# Shaping a minibinder around a phenylalanine on a TIM barrel

A phenylalanine on one of the target's helices was the landmark of this site, with several binder side chains gathered around its ring. The target was a xylose isomerase-like TIM barrel domain-containing protein from Bacillota, and the binder was an 89-residue helical miniprotein. All structures and binding outcomes here were computed, and none was checked by experiment.

Target sequence: MIQIPVGLQLFSVREALAKDFAGTLQSIADIGYQNIEFAFHNIREDGTFEVDYTAAELKAMMDKLGLQVVTSHVAYHPNLDLDAVIRYNAEIGSKGIVMPCAFFRDREDAVELAKWLNASGRKSKEAGIQFYFHNHFHEFQEFDGQTIMDILLEHTDPELVQIEFDTFWALRGGVDPIAFMDKYGSRIGLLHQKDLAPSANPVNLLEKVSGHLTDEVVFSAANQEDFTEIGAGVMDIPSILKKAEELGTVQYIIVEQDQTVKGELASVKESFDNIQRLLAQ

Starting binder: SRLRRLLERIARELRRRYGDSVRELLAALRDAMAAADRGRLRTSAGIWDVMSALFKAVGRIPDPRAKEEASEKVSGFYHAWLDNAQGVD

Here is the predicted structure of the unmutated complex.
């Protein structure tokens, strides 16, 4: 029995949340989730951090339902009011802030991002909040024999910057998730777990690329039908979960499903039931 | 907003030049404008959804010339979004 707690990235239920925020949170709690990764902060064009709910309002909603926000994703902005982001996260009880996406023309872009991540990690750490980078598949393209992930991990301080490792996107970048976890396990504080439909082809999306990866390729490469519920796909999730336990560094396994044909709440319920069963083995 | 007006401009230009061959992209641009009106372009989740929908619609354009121009304009919108987010003009 694996004791790592399960969370849910709310992107998975973004349409339901837009229709009925409080009712959707109630449904998530009724399914059995207790840990939430939040994703609905706003960043103004000048870098000002803007929220739909005050920290007090969100905390009250979460407390009433027995839910806690354990991390939140925030969009990159060079002038981001990081102090406001940190205050908001501290007030709602969140222990992590995640930068979910970046794009890279060359090795220098990765080194520059690493500097920004270190600075942000240092400021967040002063408030007891861990800063993370979350990968997609394109971070496994190489510049001069190193992946972007290799460069980021080489140029960031482990105490300041950790990884929210997305095993689905690593696989879709041509990397065995277990091999990455063997190599960089000490850097992995969070997992994102999805599952890959049997019909997904190619599995390695970098095979579709004949030059520099552009944002167009990253946004459009995966098809809606490539995503399925945990346990319904072809990923070796039992081995990933066992590796996460062996590492001892993974604080949460966060369920995410980007696209659904069954309906958002039905999908995250199926994934919850399946991942709990797998963890109980 | 500046980004909403850019989406409108892209839609008008592509409609004028290519008509029915960009029909799906025009629908996605309308959805993107609605997302902008609701403030959704300001979050990582919102921009991801918008850009994914736009680029997938570009991929379905049958005319190669229309597809290439649409791709450039949609990418230009994303870079304009990045520039606004970065505090540059």

At the outset, the binder's Trp48, Met51 and Phe55 (helix 3) and Tyr78 (helix 4) surrounded that ring, target Phe219. Each trial made substitutions in the best binder so far, which I call the reference.

## The margins of helices 3 and 4

The first trial put methionine in place of Ile47 and serine in place of Ala70. Following these substitutions, the binder was predicted to bind far more tightly, and it became the reference. Neither position, in helices 3 and 4 respectively, steadily touched the target before or after, so the effect was probably indirect.

The pose shifted: binder Ala45 gained packing against target Arg14, Trp48 exchanged target His136 for Phe11, and Asp83 hydrogen-bonded to target His77. Binder Arg42 let go of target Asn42 and Ile43.

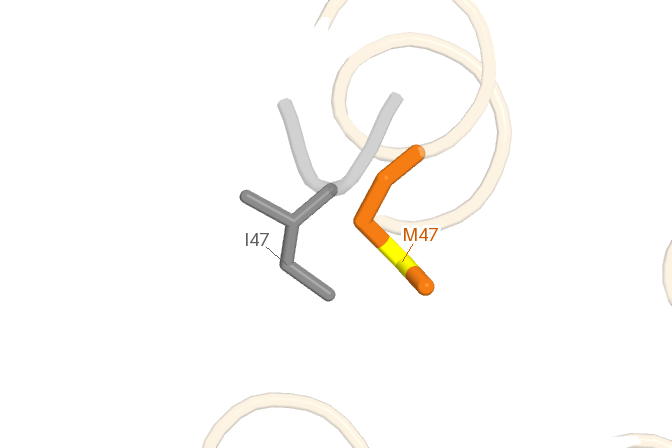
Methionine (orange) in place of Ile47 (gray), with no target residue (blue in other close-ups) near enough to draw. Each close-up shows one of several predicted models, with close polar atoms joined by dashes; the discussion ignores those that don't recur across predictions.

Next came glutamate in place of Asp20, in helix 2, and phenylalanine in place of Gln86, in helix 4. The predicted consequence was greatly weakened binding, and the pair was dropped. Gln86 had hydrogen-bonded to target Asn42 and rested against Asn42, His77 and Asn79. The variant docked differently, leaving Phe86 without a steady partner. Position 20 had none in either model.

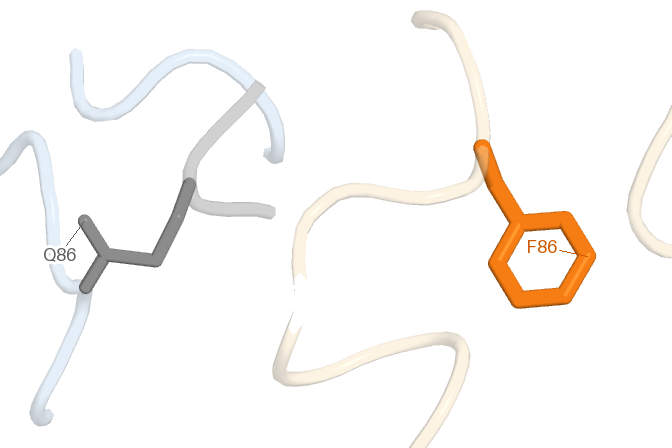
Phenylalanine in place of Gln86, with no target residue near enough to draw.

## Helix 3 against the target's Phe219 helix

Helix 3 then received threonine in place of Ser52, isoleucine in place of Phe55 and leucine in place of Val58. Modelled binding trailed far behind the reference, which stayed. Ser52 had hydrogen-bonded to the backbone of target Phe219, Phe55 had covered target Asp215, Glu216 and Phe219, and Val58 had grazed Glu216. The variant could not be placed reliably. Beta-branched side chains may have fitted this helical face poorly, but no single substitution could be blamed.

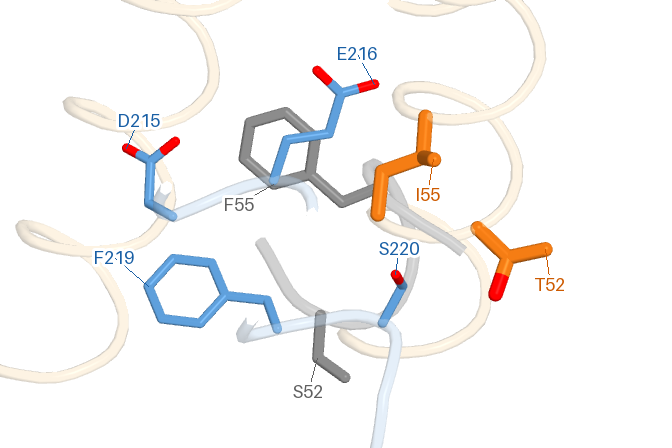
Isoleucine in place of Phe55 and threonine in place of Ser52, with target Asp215, Glu216, Phe219 and Ser220.

A variant with glutamine in place of Arg42 and asparagine in place of Phe55 was computed to be strongly affinity-lowering and was discarded. From its loop, Arg42 had formed a salt bridge with target Asp52. No trustworthy pose emerged, plausibly because both that charge and the broad ring at binder position 55 were gone.

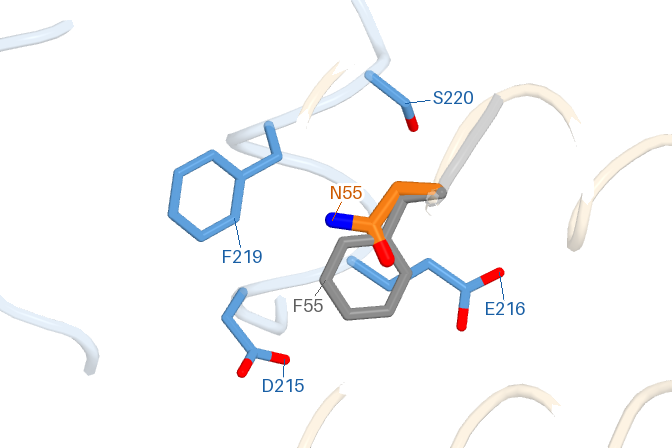
Asparagine in place of Phe55, with target Asp215, Glu216, Phe219 and Ser220.

## Helix 4 and the target's loops

The next trial put alanine in place of Ser71 and phenylalanine in place of Gln86. With these, the binder was expected to hold the target more tightly, and both were carried forward. Ala71 only brushed target Glu216, to which the serine had hydrogen-bonded. Phe86 gave up glutamine's hydrogen bond to target Asn42, but kept its packing partners and also reached Ala75 and Leu80.

That nonpolar contact may explain the gain. However, the same phenylalanine had fared badly alongside Glu20, so its value apparently depended on the accompanying sequence and the pose.

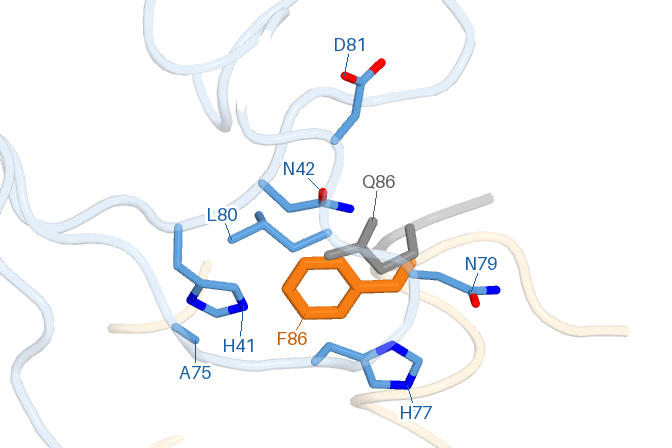
Phenylalanine in place of Gln86, with target residues including Asn42, Ala75, His77, Asn79 and Leu80.

## The helix 3 face and the scaffold behind it

Leucine in place of Arg42, proline in place of Asp49 and tyrosine in place of Phe55 were tried together. The computed result was much weaker binding, so none was kept. The salt bridges from Arg42 to target Asp52 and from Asp49 to target Arg14 disappeared, and proline may have strained helix 3. Tyr55 retained the ring's packing and added a hydrogen bond to target Asp215, which binder Tyr78 now also touched, but this evidently did not compensate.

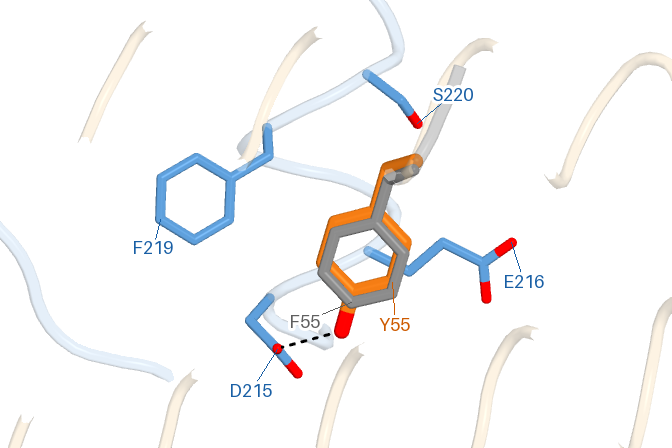
Tyrosine in place of Phe55, with target Asp215, Glu216, Phe219 and Ser220.

Helix 1 took phenylalanine in place of Leu14 and isoleucine in place of Arg15. Predicted binding resembled that of the reference, which was retained. This fitted the models, in which neither the old nor the new side chains engaged the target.

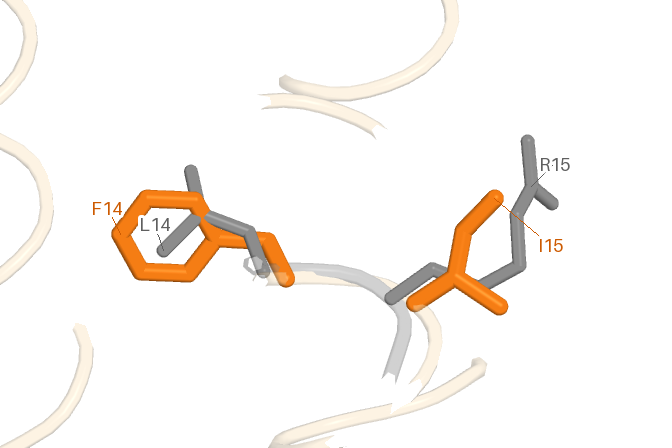
Phenylalanine in place of Leu14 and isoleucine in place of Arg15, with no target residue within drawing range.

The helix 3 variant with glutamine in place of Ala45, phenylalanine in place of Trp48 and tyrosine in place of Met51 was modelled as sharply affinity-lowering and was set aside. Ala45 had nestled against target Phe11 and Arg14, Trp48 had spanned target Phe11 and Phe219, and Met51 had leaned on Phe219. The binder now moved to another surface, where Phe48 met target Pro198, Val203 and Val234. Presumably the reshaped face no longer matched the original site.

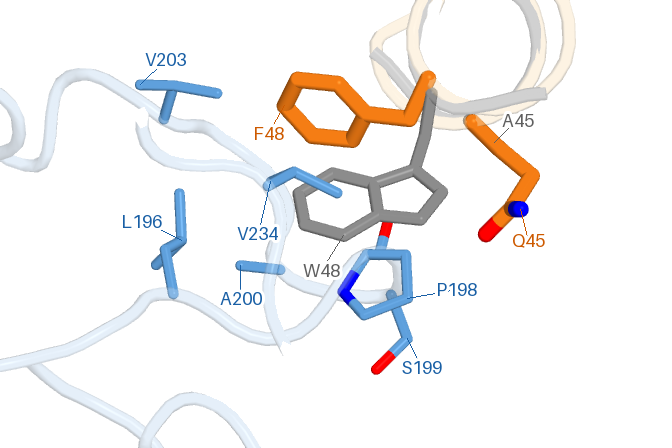
Phenylalanine in place of Trp48 and glutamine in place of Ala45, with target residues including Pro198, Ser199, Val203 and Val234.

## The rim and the supporting helices

Another trial combined glutamate in place of Asp20, leucine in place of Met33 and alanine in place of Val58. After these substitutions, the binder was predicted to bind more tightly and became the reference. Positions 20 and 33, in helix 2, stayed clear of the target, while Ala58 lost valine's faint touch on target Glu216. The contacts did not explain the gain. Notably, Glu20 and Phe86 were now tolerated together.

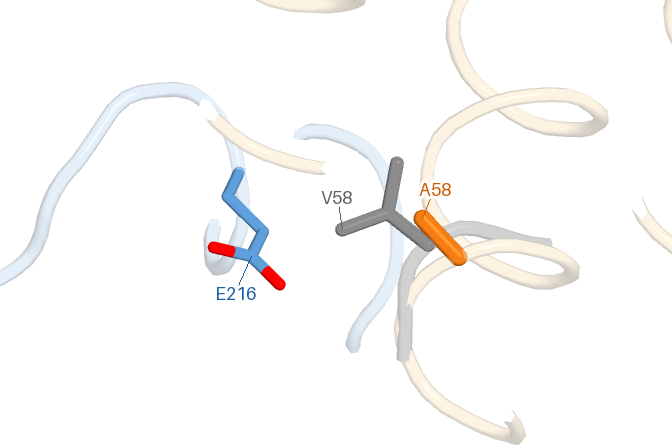
Alanine in place of Val58, with target Glu216.

Then came phenylalanine in place of Leu7, alanine in place of Ile10 and isoleucine in place of Arg15, all in helix 1. The modelled consequence was weakened binding, and the reference stood. None had a lasting target contact before or after, although binder Asp83 picked up a hydrogen bond to target His77. Disturbed packing within the binder was one possible cause.

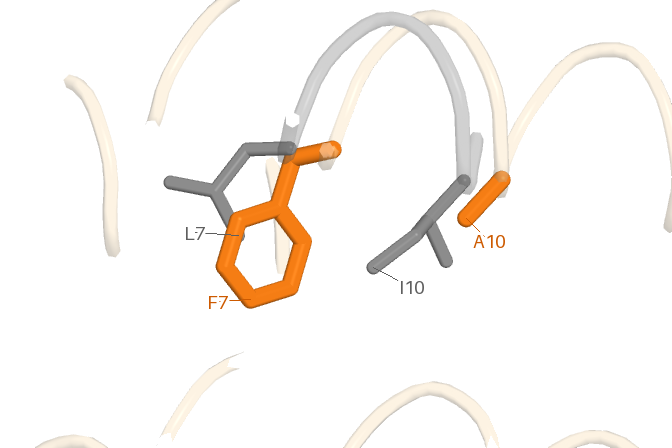
Phenylalanine in place of Leu7 and alanine in place of Ile10, with no target residue close enough to show.

With histidine in place of Leu14 and arginine in place of Val22, computed binding fell far short of the reference, and both were rejected. These positions in helices 1 and 2 remained off the interface, yet the pose shifted. Polar replacements for hydrophobic side chains may have unsettled the bundle, which would fit the earlier tolerance of phenylalanine at position 14.

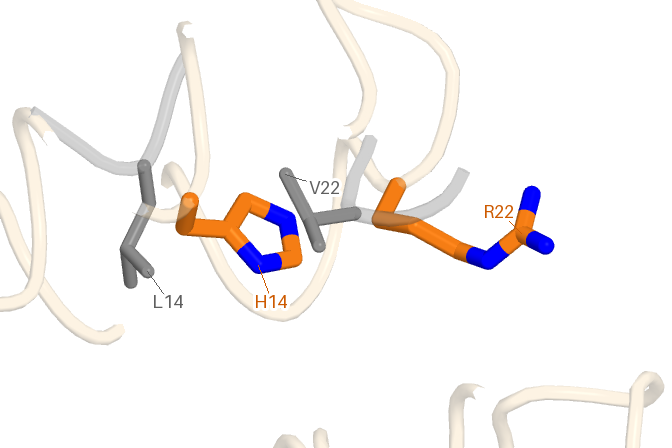
Histidine in place of Leu14 and arginine in place of Val22, with no target residue near enough to draw.

A variant carrying valine in place of Ala36, arginine in place of Ala53 and histidine in place of Asn84 was predicted to be affinity-lowering and was not adopted. These positions, in helices 2, 3 and 4 respectively, lacked steady target partners in both models. Binder Asp83 again gained its hydrogen bond to target His77, so the contacts left the loss unexplained.

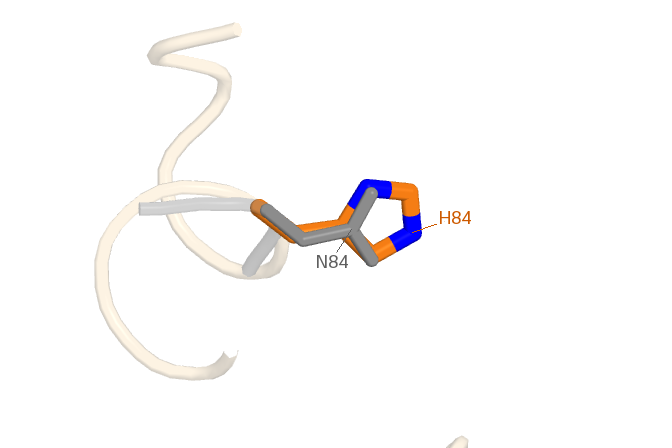
Histidine in place of Asn84, with no target residue within drawing range.

## Contacts around target Phe219 and His77

Leucine in place of Phe55 was paired with aspartate in place of Tyr78. Following this change, the binder was expected to bind far less tightly, and the reference was kept. Both binder rings had pressed on target Phe219, and without them no dependable pose was found. Leucine offers less flat surface, and aspartate may have been unwelcome near a nonpolar ring and the target's acidic Asp215.

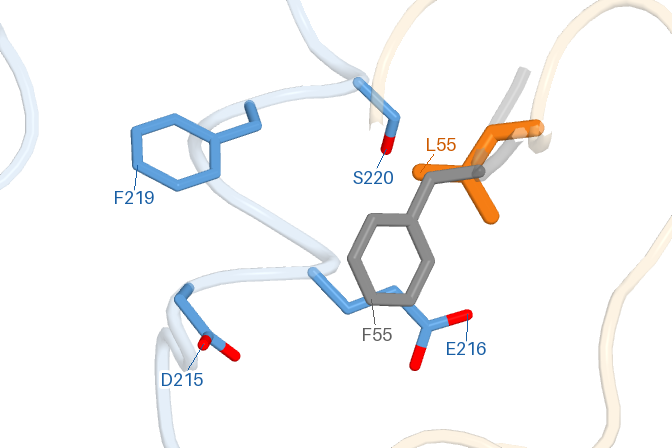
Leucine in place of Phe55, with target Asp215, Glu216, Phe219 and Ser220.

A further trial used glutamine in place of Met51, alanine in place of Ser52 and methionine in place of Phe86. The predicted consequence was severely weakened binding, leaving the reference unchanged. The substitutions made a partner of target Phe219 polar, removed the hydroxyl that bonded to its backbone, and withdrew the ring lying against target Ala75, His77 and Leu80. The variant's placement was too uncertain to show new contacts, and any of these losses could have mattered.

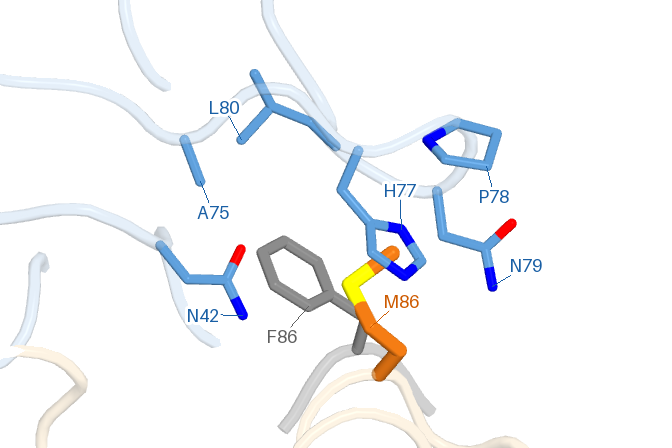
Methionine in place of Phe86, with target Asn42, Ala75, His77, Pro78, Asn79 and Leu80.

## The whole interface

The best design carried Glu20, Leu33, Met47, Ala58, Ser70, Ala71 and Phe86. It had a confidently modelled interface and was predicted to bind far better than the starting binder.

Final binder: SRLRRLLERIARELRRRYGESVRELLAALRDALAAADRGRLRTSAGMWDVMSALFKAAGRIPDPRAKEESAEKVSGFYHAWLDNAFGVD

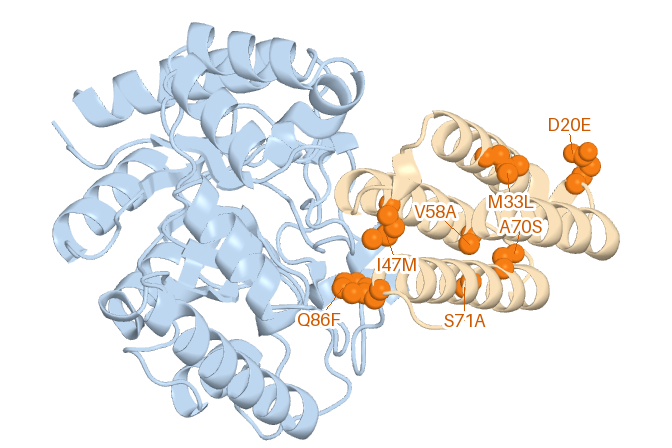
The final complex, with the target pale blue, the binder pale orange and side chains that differ from the start as orange spheres.

The predictions favored a nonpolar collar around target Phe219, made of binder Trp48, Met51, Phe55 and Tyr78, with the small hydroxyl of Ser52 reaching its backbone. They also favored keeping a small Ala45 against target Phe11, a positive Arg42 opposite target Asp52 and a negative Asp49 opposite target Arg14. An aromatic ring at binder position 86 suited the target's loop from Ala75 to Leu80, provided the pose held.

Because substitutions always came in groups, these individual roles remained inferences. The predictions argued against combinations that stripped rings from the collar, broke the salt bridges, put proline in helix 3 or made hydrophobic scaffold positions polar. Positions away from the target deserved care as well, since changing them moved predicted binding in both directions.